Fitting an antibody to a patch of charge and grease on PurS

How does a binder cover a surface where acids, bases and hydrocarbon sit side by side? This site on PurS, a subunit of phosphoribosylformylglycinamidine synthase from Armatimonadota, has a helix carrying both glutamates and lysines next to loops rich in leucine, valine and isoleucine. A side chain that suits one residue may offend its neighbor.

The target sequence: MARVKVTVTLKPALLDSQGKVVQSALTQLGYEGVDGVRIGKYVELTVPDSENIDAQVKEMCEKLLSNPVIEDYQFEVIR

The starting antibody Fv: VH: EVQLQESGPGLVKPSETLSLTCTVSGDPGSKFRLNWIRQPPGRALEWMGYINELGFTSYSLSLRSRITISRDTSKNQYSLRLSSVTAADTAMYYCALDNLGDEIKDYWGQGTTVTVSS VL: DIVLTQSPSSLSASVGDRVTITCRASESVIYDGINLLHWFQQKPGKAPKLLIYLNSKLQSGVPSRFSGSGSGTDFTLTISSLQPEDFATYYCQQVDRLSYTFGQGTKLEIK

Co-folded model of the target and the binder:
């Protein structure tokens, strides 16, 4: 069995409304110079270890874990 | 820039397989979807399916049992196959590419007419 | 599959008129706070052209008289001052991970 860590974020050119809200809140709390707050999704899963695990995880991301029209994903496989 | 051109027979007999090729010139980028979209004469656009840069396909529910979209291993050519055609499959067929990079852009071929008739 | 219903199916208007076209989805098209809806223009004998993506964003080269509004299930394309080149058929499209759907189209004709 292998452990997979997936991170999904909006594409850089798209406005991150949640990130903007968090940035504004941090500024109100007195944290200066905070910029570029991005909020994403994090998914961990355990899958059977196989030669094609990278291709399977990419398929999961393309079909379910992200929407490639508006999101980017990255993942790490830990054996 | 990215250019798309559809090619294939303009006439297909009922019950046979419709087969079209989309030739892509230029750099489609590292993330994209190559779509097939059809339009019966005087009617609305109908999305048929796509294939992405990784070779993953997704098809419309209505066509799923009859459609195959594939990539030619000689590259930058994409095929549409639609089996068991009837007169209802008579349409203009487009290939269209969604660039899914930093800037969302679409590219369309000029379309090719396919008539299903005996 | 999500069904998109456009209204009206056709309309006639004069140059300079303000025009609105609606698109209603059978279920919400919001994904992570973003409306996954595009608007296309198609002239006779030509391939469709993307006008507005993600409901409100203007595609490069599209005049600012075009705008999109709405959210969730109800969307509107507005042309603020109709020009001669705007007479065409307009389609909404939803974009999902696994499927796209087009509305049935709205034909805009010169009066």
């Amino acid at each position: 069995m292998a452990r997979v860590k997936v991170t999904v974020t909006l594409k850089p050119a798209l406005l991150d409304s949640q990130g903007k809200v968090v940035q504004s809140a941090l500024t109100q709390l007195g944290y200066e110079g905070v910029d570029g707050v991005r909020i994403g999704k994090y998914v961990e899963l355990t899958v059977p270890d196989s030669e094609n695990i990278d291709a399977q995880v990419k398929e999961m991301c393309e079909k379910l874990l992200s929407n490639p029209v508006i999101e980017d994903y990255q993942f790490e496989v830990i054996r | 820039e990215v250019q798309l051109q559809e090619s294939g027979p303009g006439l297909v007999k009922p019950s046979e397989t419709l087969s079209l090729t989309c030739t892509v010139s230029g750099d489609p980028g590292s993330k994209f979807r190559l779509n097939w979209i059809r339009q019966p004469p005087g009617r609305a656009l109908e999305w048929m399916g796509y294939i992405n840069e990784l070779g993953f396909t997704s098809y419309s529910l209505s066509l799923r049992s009859r459609i195959t979209i594939s990539r030619d291993t000689s590259k930058n050519q994409y095929s549409l196959r639609l089996s068991s055609v009837t007169a209802a499959d008579t349409a203009m067929y487009y290939c269209a590419l969604d660039n899914l990079g930093d800037e969302i852009k679409d590219y369309w071929g000029q379309g090719t007419t396919v008539t299903v008739s005996s | 599959d999500i069904v998109l219903t456009q209204s009206p199916s056709s309309l006639s208007a004069s140059v300079g008129d303000r025009v609105t076209i609606t698109c209603r989805a059978s279920e919400s098209v919001i994904y992570d706070g973003i409306n996954l809806l595009h608007w296309f223009q198609q002239k006779p004998g030509k391939a469709p052209k993307l006008l507005i993506y993600l409901n409100s964003k203007l595609q490069s080269g599209v005049p600012s008289r075009f705008s999109g509004s709405g959210s969730g299930t109800d969307f509107t394309l507005t042309i603020s001052s109709l020009q001669p080149e705007d007479f065409a058929t307009y389609y909404c499209q939803q974009v999902d991970r696994l499927s796209y759907t087009f509305g049935q189209g709205t034909k805009l004709e010169i009066k």

All structures and binding outcomes here are computed, and none has been checked by experiment. Numbering runs sequentially along each chain. Antibody residues are marked HC (heavy chain) or LC (light chain), and unmarked residues belong to the target. Each mutant is compared with the parent, the best design so far, and replaces it only by doing better.

For the LC G33N mutant, predicted affinity holds steady. LC Gly33, in CDR-L1, has no lasting contact, while the asparagine hydrogen bonds to Ser17. That bond may be worth little more than the bonds to water it replaces.

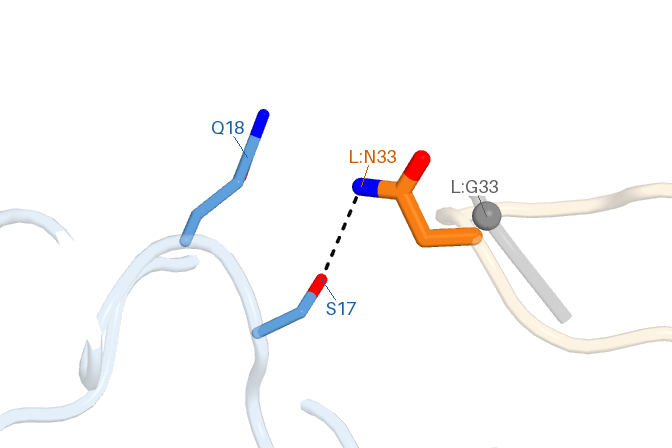
LC G33N near Ser17 and Gln18, with the old side chain gray, the new one orange and target residues blue. Each close-up shows one of several predicted models, with close polar atoms joined by dashes; the text counts only contacts that most of the models share.

Here's my read of the prediction for HC E53K: probably a loss in affinity. HC Glu53, in CDR-H2, sits near the like-charged Glu62, but the lysine finds no steady partner. Meanwhile HC Lys31 trades its salt bridge with Glu62 for one with Asp72, close to the positive Lys11, and HC Leu54 loses touch with Glu62. That rearrangement may outweigh the repulsion relieved.

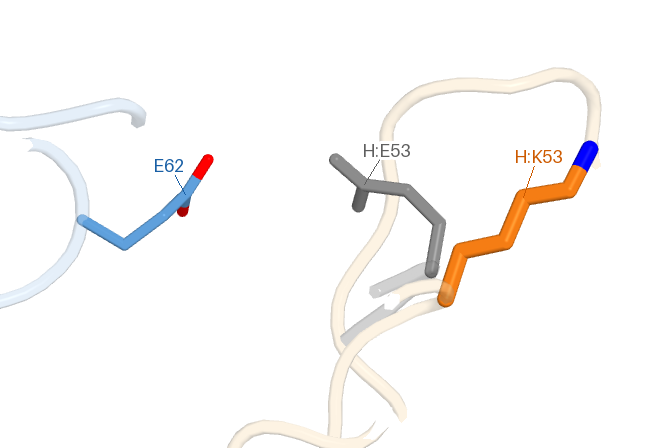
HC E53K beside Glu62.

Introduced together, HC R33E + F56L leave modelled affinity about where it was. HC Arg33 only grazes Pro68 and Val69, and the glutamate holds nothing. Leucine lies against Glu59 and Glu62, where HC Phe56 merely brushes Glu59. Contacts with Lys58, Asn67 and Leu10 slip elsewhere, so gains and losses may cancel.

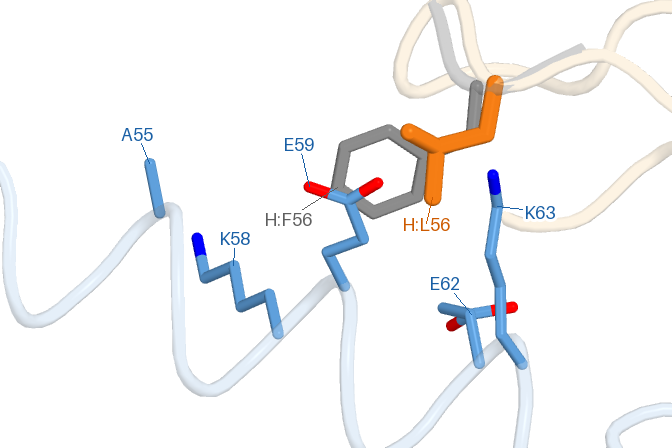
HC F56L among Lys58, Glu59, Glu62 and Lys63.

Under HC T57E, the interface is expected to become neither stronger nor weaker. Neither side chain at this CDR-H2 position engages the target, so the added charge presumably stays in water.

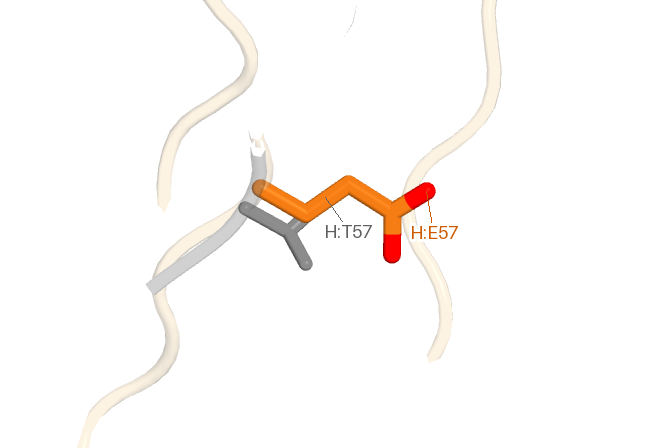
HC T57E, with no target residue close enough to draw.

Binding is evaluated for HC K31R + F56R, which hurts it in the prediction. In the parent, HC Lys31 pairs with Glu62 and HC Phe56 skims Glu59. Arginines might seem natural partners for those acids, but the mutant cannot be placed reliably, so its contacts offer no explanation.

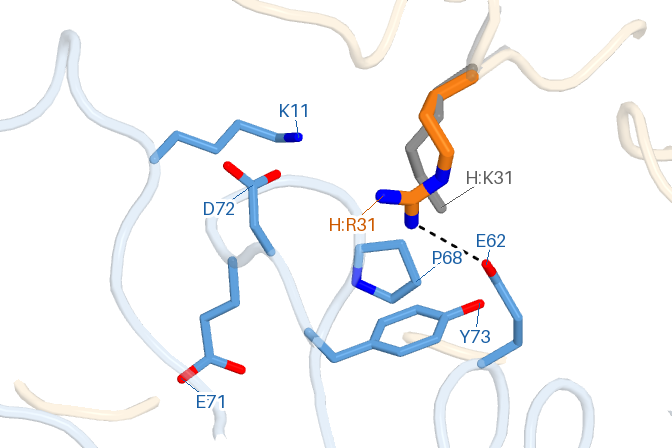
HC K31R with Lys11, Glu62, Pro68, Glu71, Asp72 and Tyr73.

For LC L54V, computed affinity hardly moves. LC Leu54, in CDR-L2, rests on Leu14 and Ile70, which the shorter valine scarcely reaches. A new hydrogen bond from LC Lys57 to the Ala13 backbone may offset the lost packing.

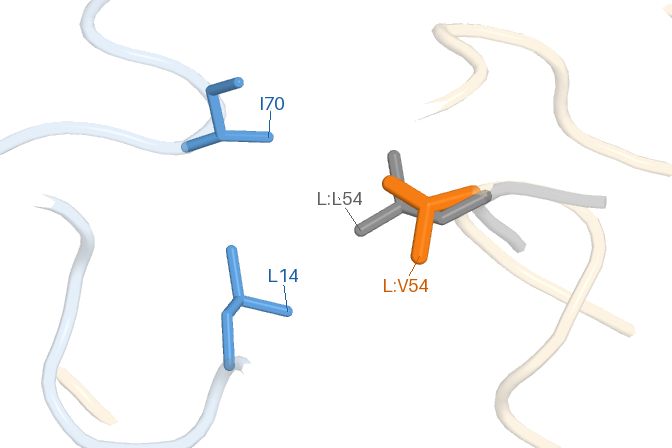
LC L54V next to Leu14 and Ile70.

My read on HC E53K + F56R is a large predicted loss in affinity. The pair replaces the acid near Glu62 and the ring near Glu59 with bases, and no trustworthy binding geometry emerges. Perhaps the helix's own Lys58 and Lys63 discourage extra positive charge on CDR-H2.

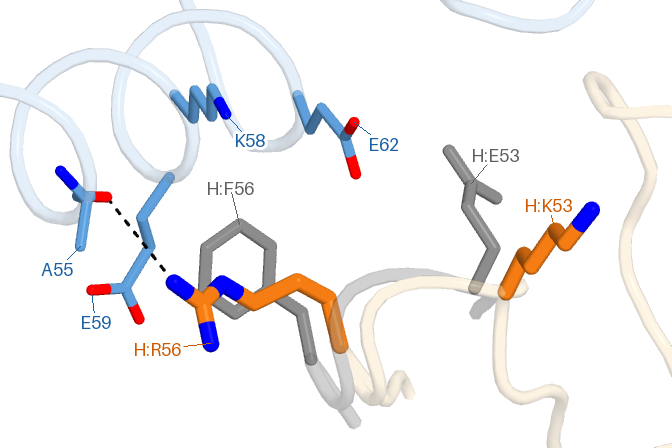
HC E53K + F56R with Ala55, Lys58, Glu59 and Glu62.

Introduced into the binder, HC L54D + LC Y31Q give improved predicted affinity. HC Leu54 lies against Lys58 and Glu62, whereas aspartate forms a salt bridge with Lys58. In CDR-L1, LC Tyr31 hydrogen bonds to Lys41, Glu71 and the Asn67 backbone; the smaller glutamine bonds to Asn67 and still leans on Ile70. LC Asp32 loses its salt bridge with Lys41. The new charge pair is a plausible source of the gain, though this mutant cannot separate the two mutations. Both enter the parent.

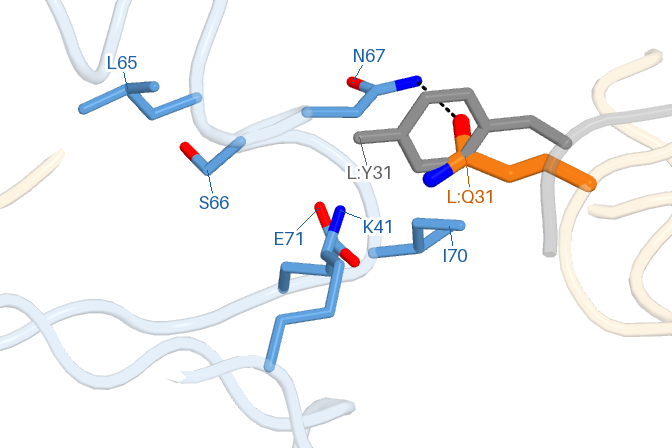
LC Y31Q with Lys41, Asn67, Ile70 and Glu71.

Under HC F56W + LC R97T, the modelled interface becomes weaker. HC Phe56 now rests on Glu59 and Glu62, and tryptophan adds a hydrogen bond to Glu59 and contact with Lys63. In CDR-L3, threonine keeps LC Arg97's contacts with Lys63 and the Ser66 backbone but gives up Leu64 and Asn67. Either the bulkier ring or the shorter reach could be responsible.

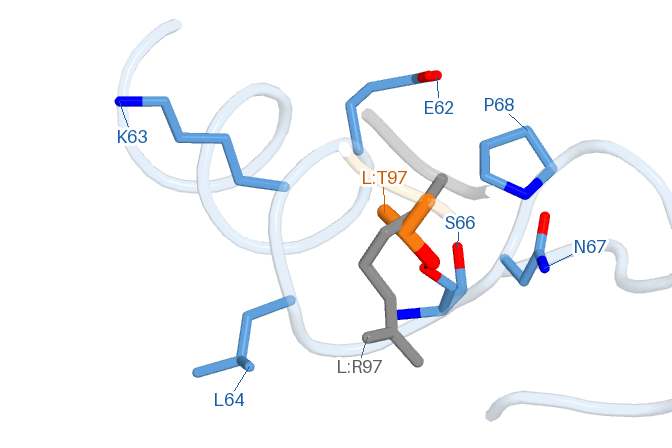
LC R97T near Lys63, Leu64, Ser66 and Asn67.

Evaluated alone, HC F56I helps predicted binding. Isoleucine keeps the ring's contacts with Glu59 and Glu62 and adds Lys58, while the backbone of HC Thr57 gains a hydrogen bond to Lys63. Charged side chains have hydrocarbon stems, and a compact, branched residue seems to nestle well among them. This mutant becomes the parent.

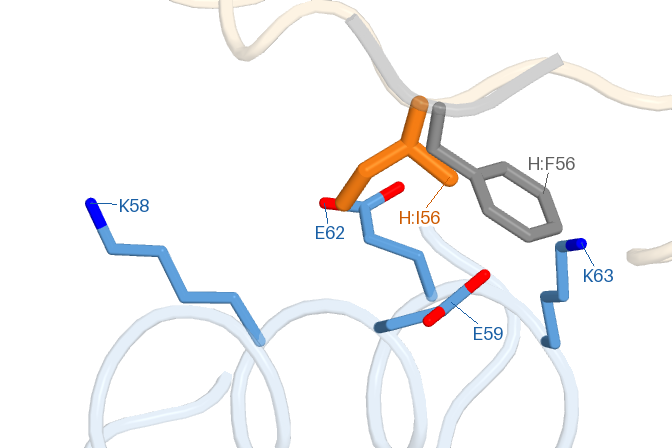
HC F56I against Lys58, Glu59, Glu62 and Lys63.

For HC D102M + LC L36H, predicted affinity declines sharply. In CDR-H3, methionine reaches Pro12, where HC Asp102 just brushes Ala13. Histidine touches both Val69 and Ile70, where LC Leu36 meets only Ile70. However, LC Gln31 loses Ile70 and Glu71, and LC Ile34 loses Leu10. A polar ring on this greasy patch may unsettle CDR-L1, although the methionine could share the blame.

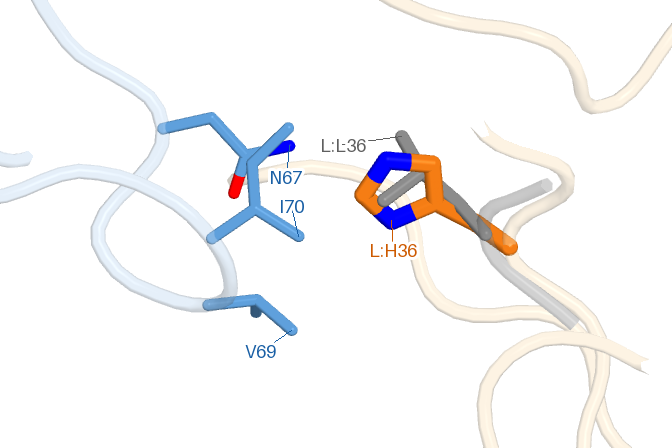
LC L36H with Asn67, Val69 and Ile70.

From the modelling, my read on HC E53N + LC R97F is probably a loss in affinity. HC position 53 has no steady contact before or after. Phenylalanine retains Leu64 and Asn67 but lacks LC Arg97's contact with Lys63 and its hydrogen bond to the Leu64 backbone. HC Lys31 again moves toward Asp72 and Lys11, as it did with HC E53K, hinting that HC Glu53 helps position it.

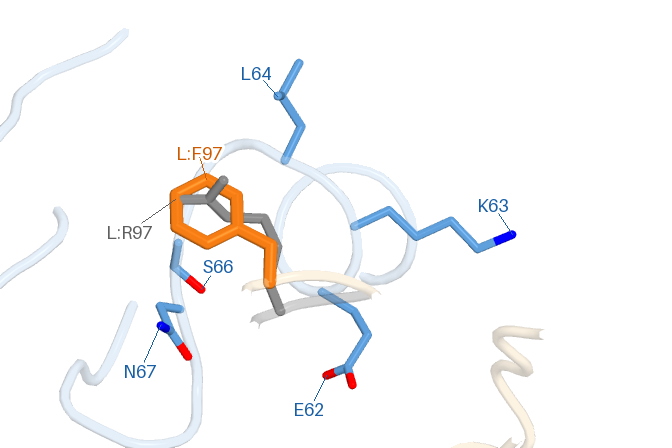
LC R97F near Lys63, Leu64 and Asn67.

With HC I56V + LC D96N introduced, expected affinity is conserved. Valine stays on Glu59 and Glu62 and swaps Lys58 for Lys63. The HC Thr57 backbone bond disappears, but HC Asp54 packs closer to Lys58, perhaps compensating. LC position 96 only skims Asn67 either way.

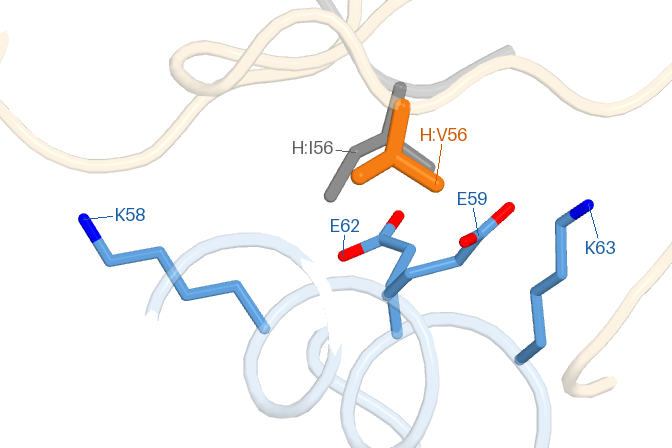
HC I56V with Lys58, Glu59, Glu62 and Lys63.

Under HC D54N, the interface is predicted to weaken. Asparagine has nearly the shape of aspartate but no charge, and the Lys58 salt bridge gives way to glancing contacts with Lys58, Glu62 and Tyr73. HC Ile56 also shifts from Lys58 to Lys63. This single mutation is good evidence that the negative charge matters.

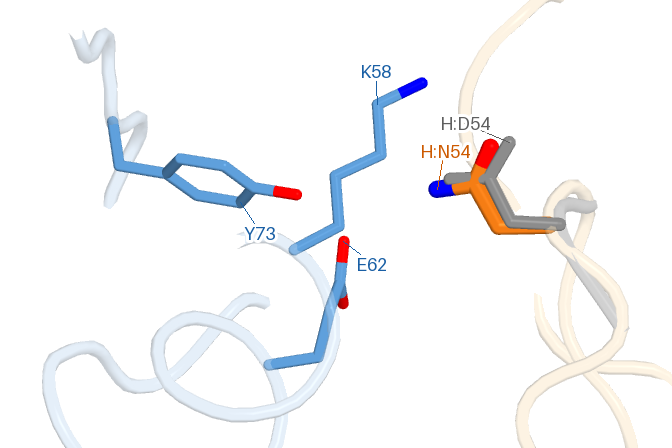
HC D54N near Lys58, Glu62 and Tyr73.

Binding is evaluated for LC G33N + R97K, which helps it in the model. The asparagine barely reaches Ser17, where glycine has no steady contact, and lysine gives up LC Arg97's hold on Lys63, Leu64 and Asn67. These contacts do not explain the gain. LC G33N alone made no real difference earlier, which points toward the lysine, but that was on another parent. Both mutations are kept.

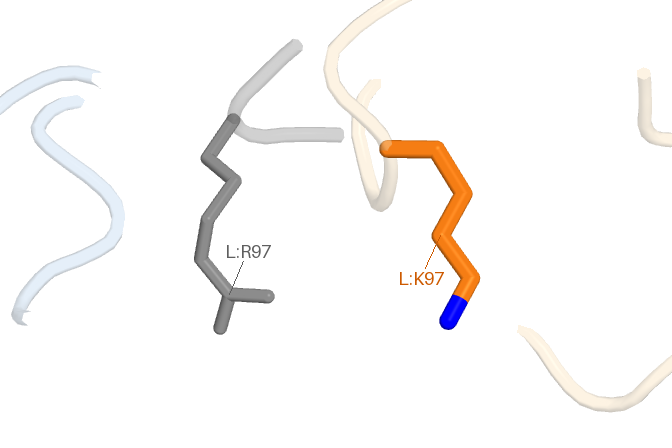
LC R97K, with the old binder laid onto the new pose and no target residue close enough to draw.

For HC I56N + G101W, computed affinity declines. Asparagine keeps only Glu59 of HC Ile56's partners, and tryptophan finds no steady contact where HC Gly101 grazes Lys11. Glu62 loses HC Arg33, Tyr50 and Asn52, though it regains HC Lys31. Losing the hydrocarbon at HC position 56 may loosen this cluster, but the tryptophan could contribute too.

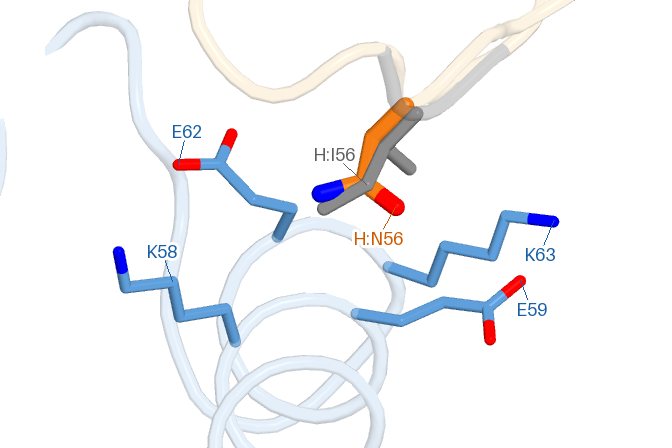
HC I56N with Lys58, Glu59, Glu62 and Lys63.

The best design overall carries HC L54D + F56I and LC Y31Q + G33N + R97K. It is predicted to bind far better than the starting antibody, with moderate confidence in the modelled interface.

Its sequence: VH: EVQLQESGPGLVKPSETLSLTCTVSGDPGSKFRLNWIRQPPGRALEWMGYINEDGITSYSLSLRSRITISRDTSKNQYSLRLSSVTAADTAMYYCALDNLGDEIKDYWGQGTTVTVSS VL: DIVLTQSPSSLSASVGDRVTITCRASESVIQDNINLLHWFQQKPGKAPKLLIYLNSKLQSGVPSRFSGSGSGTDFTLTISSLQPEDFATYYCQQVDKLSYTFGQGTKLEIK

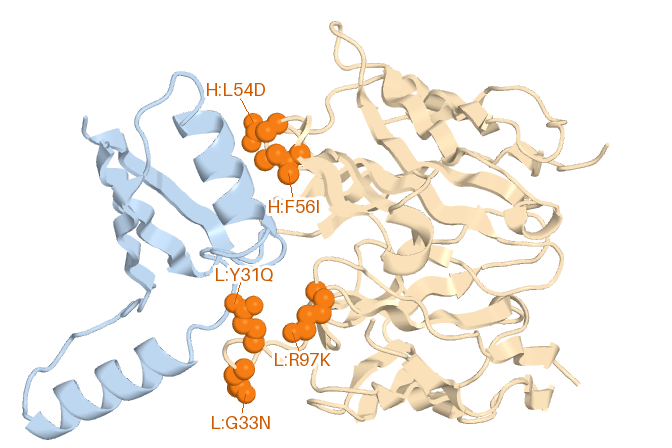
The final complex, with the target pale blue, the binder pale orange and side chains that differ from the start as orange spheres.

So what does this target want? On the helix, the predictions favor an acid at HC position 54 to pair with Lys58, and a compact aliphatic residue at HC position 56, with isoleucine best supported and valine apparently tolerated. In the final model, HC Arg33, Tyr50 and Asn52 supply charge and hydrogen bonds around Glu62, while HC Thr57 and LC Leu98 meet Lys63.

On the loops, the favored design sets hydrocarbon against hydrocarbon: LC Ile34, Leu36 and Leu54 cover Ile70 and the nearby leucines, LC Val95 meets Val69, and HC Leu100 meets Pro68. LC Gln31 adds a hydrogen bond to Glu71, and lysine is the favored residue at LC position 97, for unclear reasons.

The predictions argue against neutralizing HC Asp54 or putting lysine at HC position 53. More tentatively, since these come only in pairs, they discourage arginine, tryptophan or asparagine at HC position 56, histidine at LC position 36, and threonine or phenylalanine at LC position 97.